User: The target is the PucR C-terminal helix-turn-helix domain-containing protein from Paenibacillus.

Target sequence: MKQTGSLESFFDENIGSLLSYDREKSGQLLKTLKIYLAQSGSKQETAKELFIVRQTLYHRLDKISVLLGDDYMHPHKRIAIELALHGYEYMHGVIS

Starting minibinder: GPPRKKMSAADEALDNALYPPDEDDLAAAAFAALPPPVQIARLRRGYRAMGRFIREKYGGPDNPEVRFLLTLNRPLYLRDVARVLAA

Computed backbone of the complex, before any changes:
């Protein structure tokens, strides 16, 4: 009998690669994605809120695209990612 | 703290000259150019489909963790609707 996936499986499937990268490399990709989504995909406002130059933001967004797929901002995938981020924050604490 | 105001038309023109829109920016602009009811209908369809997918893949109707996750669907949908209407 196939077991039903858990909520942690949902987080892993949608943001797990970012969680792993950030842990292994002391990175800021998950925080960057959180702010990018909160700023409705505005690169200028995201860089401003993160206090980084736009070039640094582009490097981070390229890495996010490699890890999540270049379609991560398309509605079908973005909706899943946003649910995973908010659910993860509820269970594991705010990403800061 | 520092002022939180929107970019002026002149500031936006300078930013666009230094950092031209990429493919994602163009796709977002194309979606934003649709009539608001069309944008909202597509968003509603997307959230409804994701809710169905999560129920099918991660738990039956009585899985309390999945049920909680799905309660986030409506606030996120309403946030997206508010963004469409504010644009």
């Amino acid at each position: 009998m196939k077991q039903t996936g858990s909520l942690e499986s949902f987080f892993d499937e949608n943001i797990g690669s970012l969680l792993s990268y950030d842990r292994e490399k002391s990175g800021q990709l998950l925080k960057t994605l959180k702010i990018y989504l909160a700023q409705s995909g505005s690169k200028q406002e995201t860089a401003k809120e993160l206090f980084i130059v736009r070039q640094t933001l582009y490097h981070r967004l390229d890495k996010i695209s490699v890890l999540l797929g270049d379609d991560y901002m398309h509605p079908h995938k973005r909706i899943a990612i946003e649910l995973a981020l908010h659910g993860y924050e509820y269970m594991h604490g705010v990403i800061s | 703290g520092p002022p939180r105001k929107k970019m002026s038309a002149a500031d936006e023109a300078l930013d666009n000259a230094l950092y031209p829109p990429d493919e994602d920016d163009l796709a977002a602009a194309a979606f934003a150019a649709l009539p608001p009811p069309v944008q909202i209908a597509r968003l509603r369809r997307g959230y409804r489909a994701m809710g169905r997918f999560i129920r099918e893949k991660y738990g039956g109707p009585d899985n309390p963790e999945v049920r909680f996750l799905l309660t986030l669907n409506r606030p996120l949908y309403l946030r997206d609707v508010a963004r469409v209407l504010a644009a």

All structures and changes in binding here are predictions, not measurements.

The first mutant is N63D, at a binder loop residue with no stable target contact. What happens?

Expert: N63D is predicted to improve binding and becomes the reference. D63 hydrogen-bonds to target S6, although binder R83 loses its bond to target S40. S6 begins a helix, a setting that plausibly suits a negative charge.

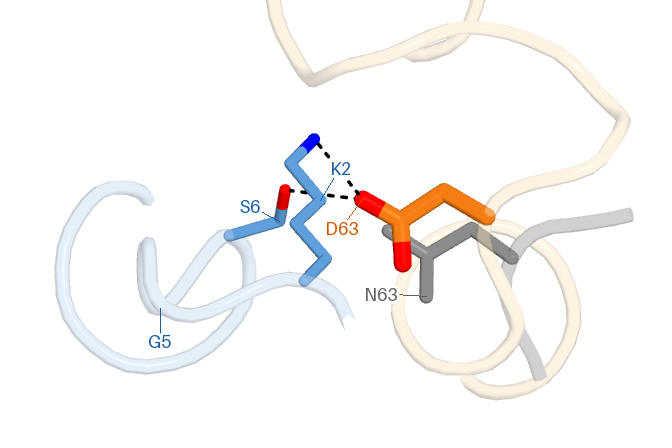
N63D beside target K2, G5 and S6, with the old side chain gray, the new one orange and target residues blue. Here and below, any dashes link polar atoms that lie close in one sampled model; the discussion ignores those that don't recur across predictions.

User: And M7N/K57Y? Binder M7 grazes target Q44, and K57 forms a salt bridge with target E13.

Expert: Predicted binding is greatly reduced. The binder shifts, N7 has no steady partner, and Y57 rests against target H76. Losing the charge opposite E13 may matter, but the substitutions aren't tested separately.

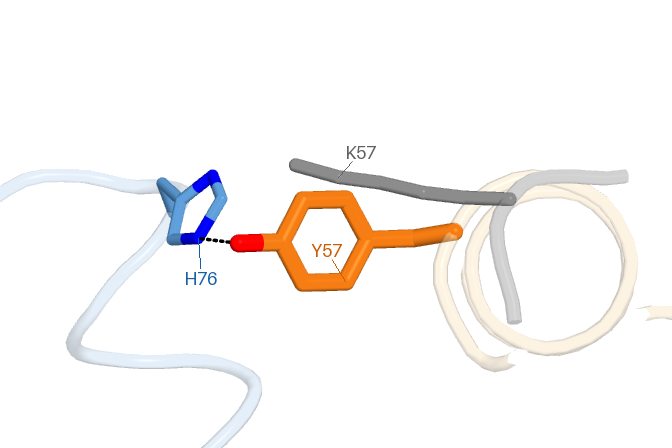
K57Y near target H76, with the old binder overlaid on the new pose.

User: What about D63E, lengthening the side chain that bonds to target S6?

Expert: It is a poorer predicted binder. E63 only brushes target Q3 and S6, and binder E65 loses its hydrogen bonds to the backbone of S6 and L7. The shorter aspartate seems to fit better in this reference.

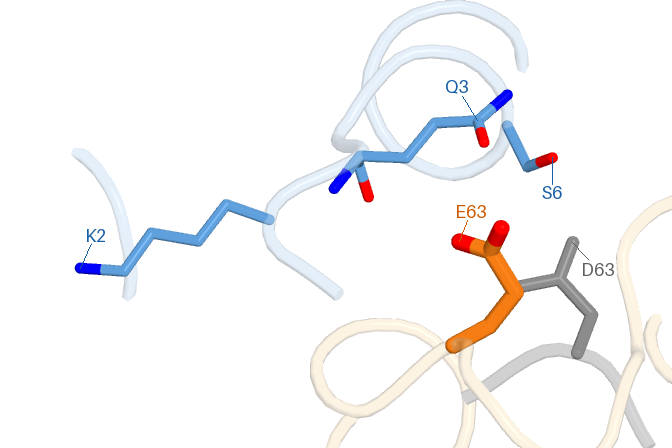
D63E with target K2, Q3 and S6.

User: In Y19I/F68M, binder Y19 lies against target R54 and Y58, with a backbone hydrogen bond to R54. Binder F68 contacts target L7, G87 and Y90.

Expert: The pair is predicted to impair binding severely. I19 retains only target Y58, while M68 touches L7, Y90 and M91 but leaves G87. Flat rings may cover these surfaces better, though either substitution could be responsible.

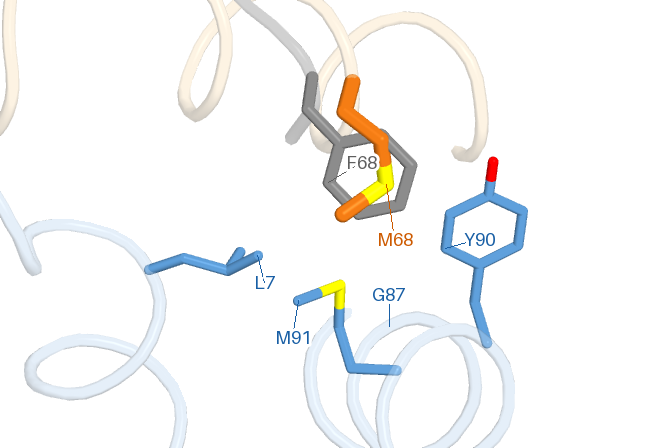
F68M among target L7, G87, Y90 and M91.

User: How does D25Q/Y58L fare? Binder D25 pairs with target K43. Binder Y58 contacts target S6, S9, F10 and E13, hydrogen-bonding to S6 and E13.

Expert: Predicted binding falls sharply. Q25 hydrogen-bonds to K43 without a charge pairing, and L58 reaches only S6 and F10. Binder K57 also loses its bridge to E13. Weakened polar anchoring at both sites is a likely cause.

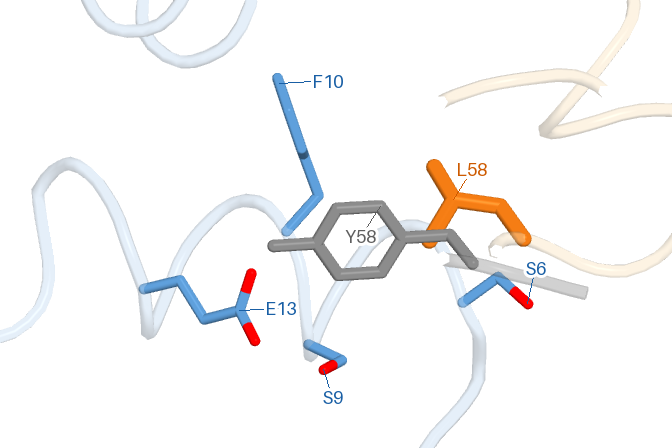
Y58L with target S6, S9, F10 and E13.

User: Y19I/L69F again changes the tyrosine lying on target R54 and Y58, along with a leucine touching target L7 and F10.

Expert: This is a far poorer predicted binder, with no reliable pose from which to read contacts. Phenylalanine might crowd the site, but Y19I appears in both this setback and the earlier one, so L69F may not be at fault.

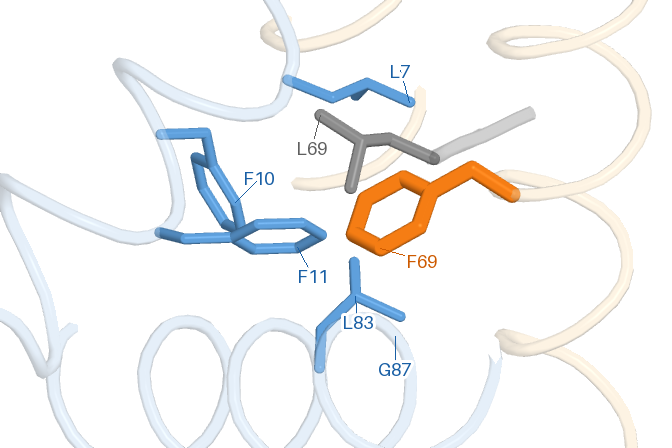
L69F near target L7, F10, F11, L83 and G87.

User: What of K6N/E12Q? Binder K6 has no lasting contact, and E12 hydrogen-bonds to target Q44.

Expert: Predicted binding is improved, making this the reference, with N63D retained. Neither new residue holds a steady contact, though binder D24 now touches target M73. The contacts don't clearly explain the gain.

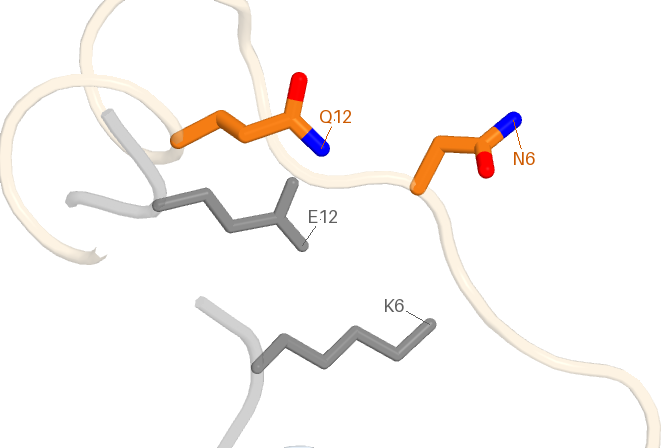
E12Q and K6N, with the old binder overlaid on the new pose and no target residue near enough to draw.

User: L76D replaces a binder leucine nestled against target E82, L83 and H86. What follows?

Expert: L76D is predicted to impair binding greatly. D76 still touches H86 and hydrogen-bonds to it, but leaves E82 and L83 as the pose moves. A carboxylate is probably ill suited to sitting between a hydrophobic leucine and another acid.

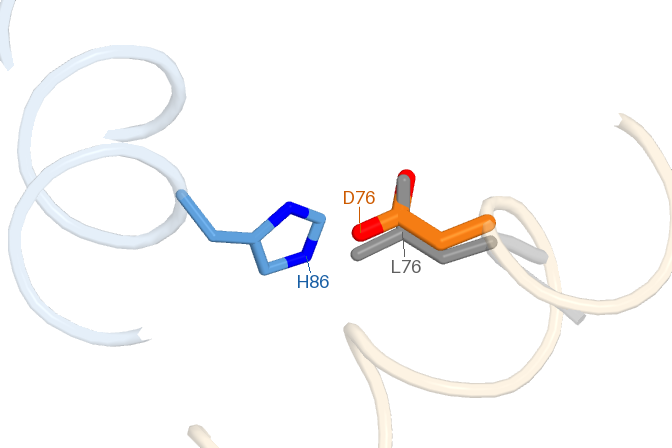
L76D beside target H86, with the old binder overlaid on the new pose.

User: And D15N/Y58W? Binder D15 bridges to target R54, while binder Y58 spans target S6, S9, F10 and E13 and hydrogen-bonds to E13.

Expert: Predicted binding is much reduced. In a shifted pose, N15 merely grazes target V53, and W58 keeps only F10. The lost charge, the lost hydroxyl and the bulkier ring could each contribute.

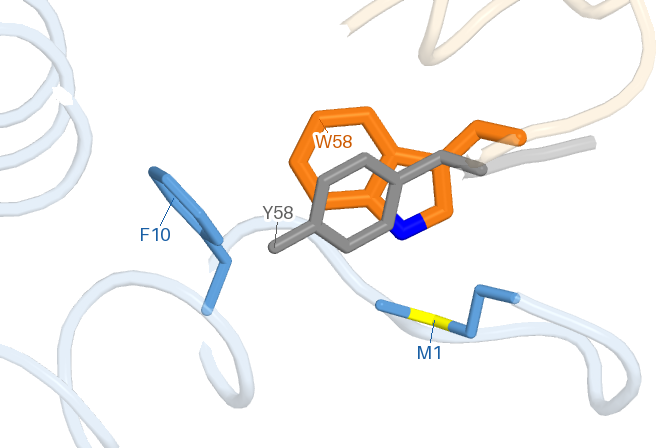
Y58W near target M1 and F10, with the old binder overlaid on the new pose.

User: D25N/L72G changes the aspartate paired with target K43 and a leucine contacting target H86.

Expert: The result is a much poorer predicted binder, and no dependable pose emerges. Asparagine lacks the charge for K43, while glycine removes the packing side chain and tends to destabilize helices. Either could account for it.

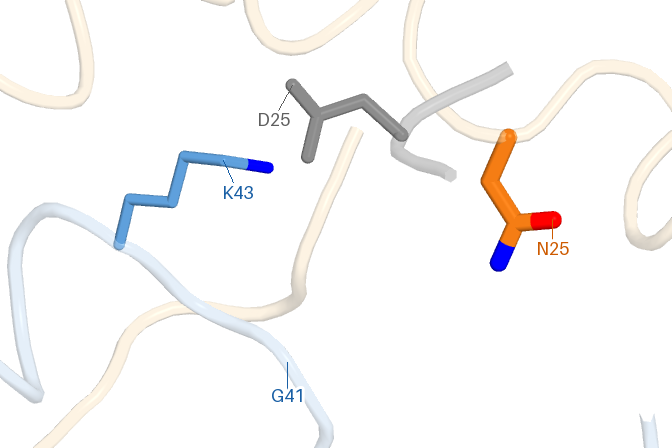
D25N near target G41 and K43, with the mutant overlaid on the earlier design's pose.

User: What does L72M/D80N do? Binder L72 touches target H86, and D80 forms a salt bridge with target R78.

Expert: It is predicted to impair binding heavily. The binder moves, with M72 touching H86 and Y90 and N80 finding no stable partner. The missing bridge is a plausible cause, but methionine's role can't be separated out.

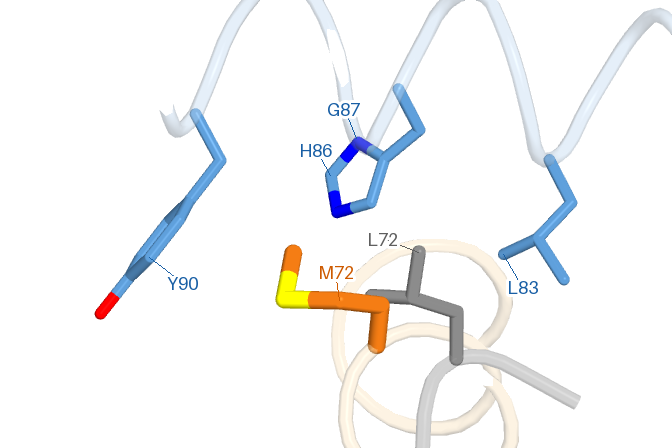
L72M with target L83, H86, G87 and Y90.

User: Consider F68W/R83W. Binder F68 sits on target L7, G87 and Y90, and R83 touches target A38 and hydrogen-bonds to the backbone of L37 and A38.

Expert: Predicted binding drops steeply and the pose changes. W68 keeps only L7, and W83 has no persistent contact. Tryptophan may be too large beside G87, or a poor replacement for arginine as a donor to backbone carbonyls.

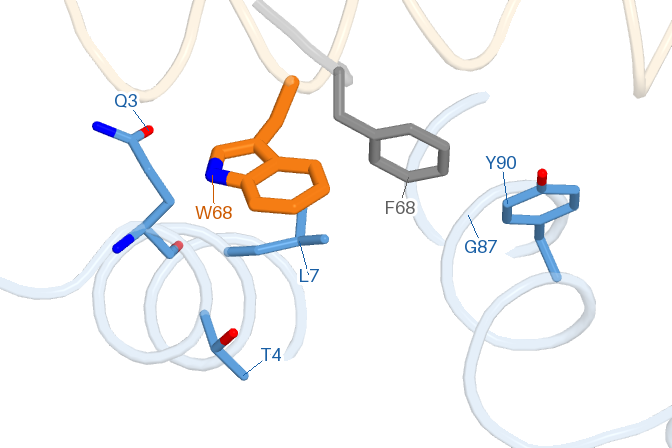
F68W near target Q3, T4, L7, G87 and Y90.

User: How about L69I/L72A? Binder L69 contacts target L7 and F10, and L72 contacts target H86.

Expert: This mutant is a far poorer predicted binder. I69 keeps its partners and adds target L83, and A72 still touches H86, yet the pose shifts and binder D15 loses target R54. Altered branching or reduced bulk may change how the helix sits.

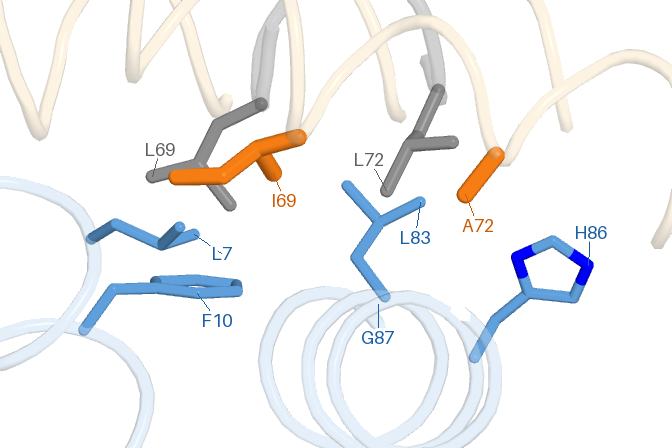
L69I and L72A with target L7, F10, L83, H86 and G87.

User: D22N alters a binder loop residue that forms a salt bridge with target K43. What is the effect?

Expert: Predicted binding is greatly reduced. N22 hardly reaches K43, and binder E65 loses its bonds to the target backbone. Since asparagine is nearly the same size, the negative charge is probably what counts.

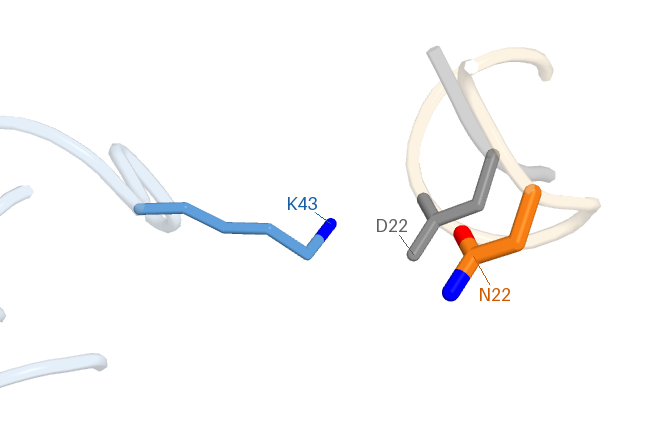
D22N beside target K43.

User: And V66T/D80E? Binder V66 lightly touches target S6, and D80 pairs with target R78.

Expert: Together they are predicted to impair binding severely. The pose moves, T66 has no steady contact, and E80 only skims target A38. Keeping the charge doesn't preserve the bridge, perhaps because length matters, though V66T could also be responsible.

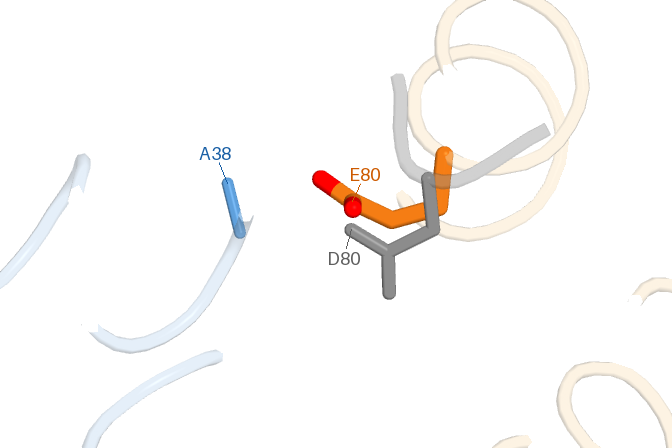
D80E near target A38, with the old binder overlaid on the new pose.

User: In I54L/P75A, binder I54 rests on target F10, and P75 makes no regular target contact.

Expert: This is a better predicted binder and becomes the reference. L54 stays on F10, A75 remains out of contact, and binder L72 and N73 gain target L83, although R83 loses its bond to target L37. Removing a helical proline may help the helix settle, but neither substitution is tested alone.

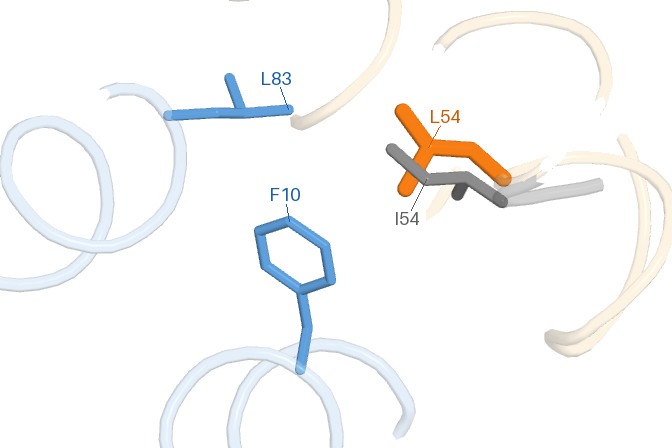
I54L with target F10 and L83.

User: What about M7V/D63E? Binder M7 brushes target Q44, and D63 hydrogen-bonds to target S6.

Expert: Predicted binding is essentially unchanged, so the reference stays. Neither new residue has a stable contact, while binder E65 gains packing against target G5 and S6 but loses its bond to L7. D63E was costly earlier, so its effect may depend on the background or be offset by M7V.

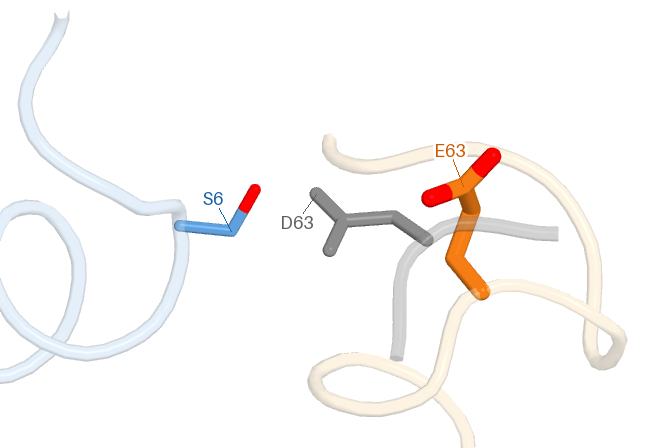
D63E beside target S6.

User: Y58F removes the hydroxyl from the binder tyrosine that contacts target S6 and F10 and hydrogen-bonds to E13.

Expert: Y58F is predicted to impair binding greatly. F58 keeps the packing but cannot bond to E13, and binder D63 loses its bond to S6. The hydroxyl therefore seems important, consistent with the leucine and tryptophan mutants, which also lack it.

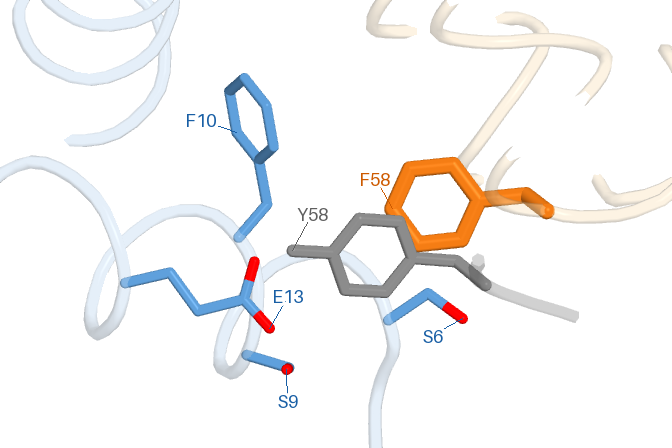
Y58F with target S6, S9, F10 and E13.

User: Which design is best overall, and what does this target want?

Expert: The best carries K6N/E12Q/I54L/N63D/P75A. It is a far better predicted binder than the start, with a confidently modelled interface.

Final sequence: GPPRKNMSAADQALDNALYPPDEDDLAAAAFAALPPPVQIARLRRGYRAMGRFLREKYGGPDDPEVRFLLTLNRALYLRDVARVLAA

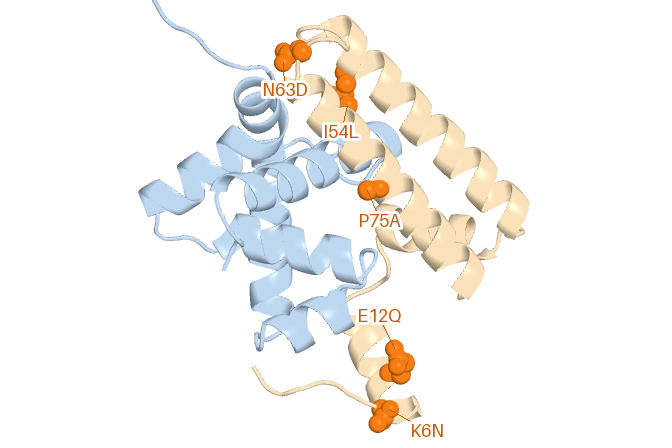
The final complex, with the target pale blue, the binder pale orange and side chains differing from the start as orange spheres.

The predictions favor a hydrophobic center. Binder Y47 and M50 cover target I79, while L54, F68, L69, L72 and L76 cover the surface formed by target L7, F10, L83, H86 and Y90. They favor leucine at 76 and, less certainly because those substitutions come in pairs, phenylalanine at 68, leucines at 54, 69 and 72, and alanine over proline at 75.

Around that center, they favor specific polar partners, most clearly binder D22 for target K43 and the hydroxyl of binder Y58 for target E13. Binder D63 suits target S6, depending somewhat on context. With weaker evidence, they favor keeping binder D25 for K43, D15 and Y19 for R54, K57 for E13, and aspartate at 80.

They argue against placing an acid at 76, removing the charge at 22 or the hydroxyl at 58, and resizing the central hydrophobic side chains, even when the replacement offers a new contact.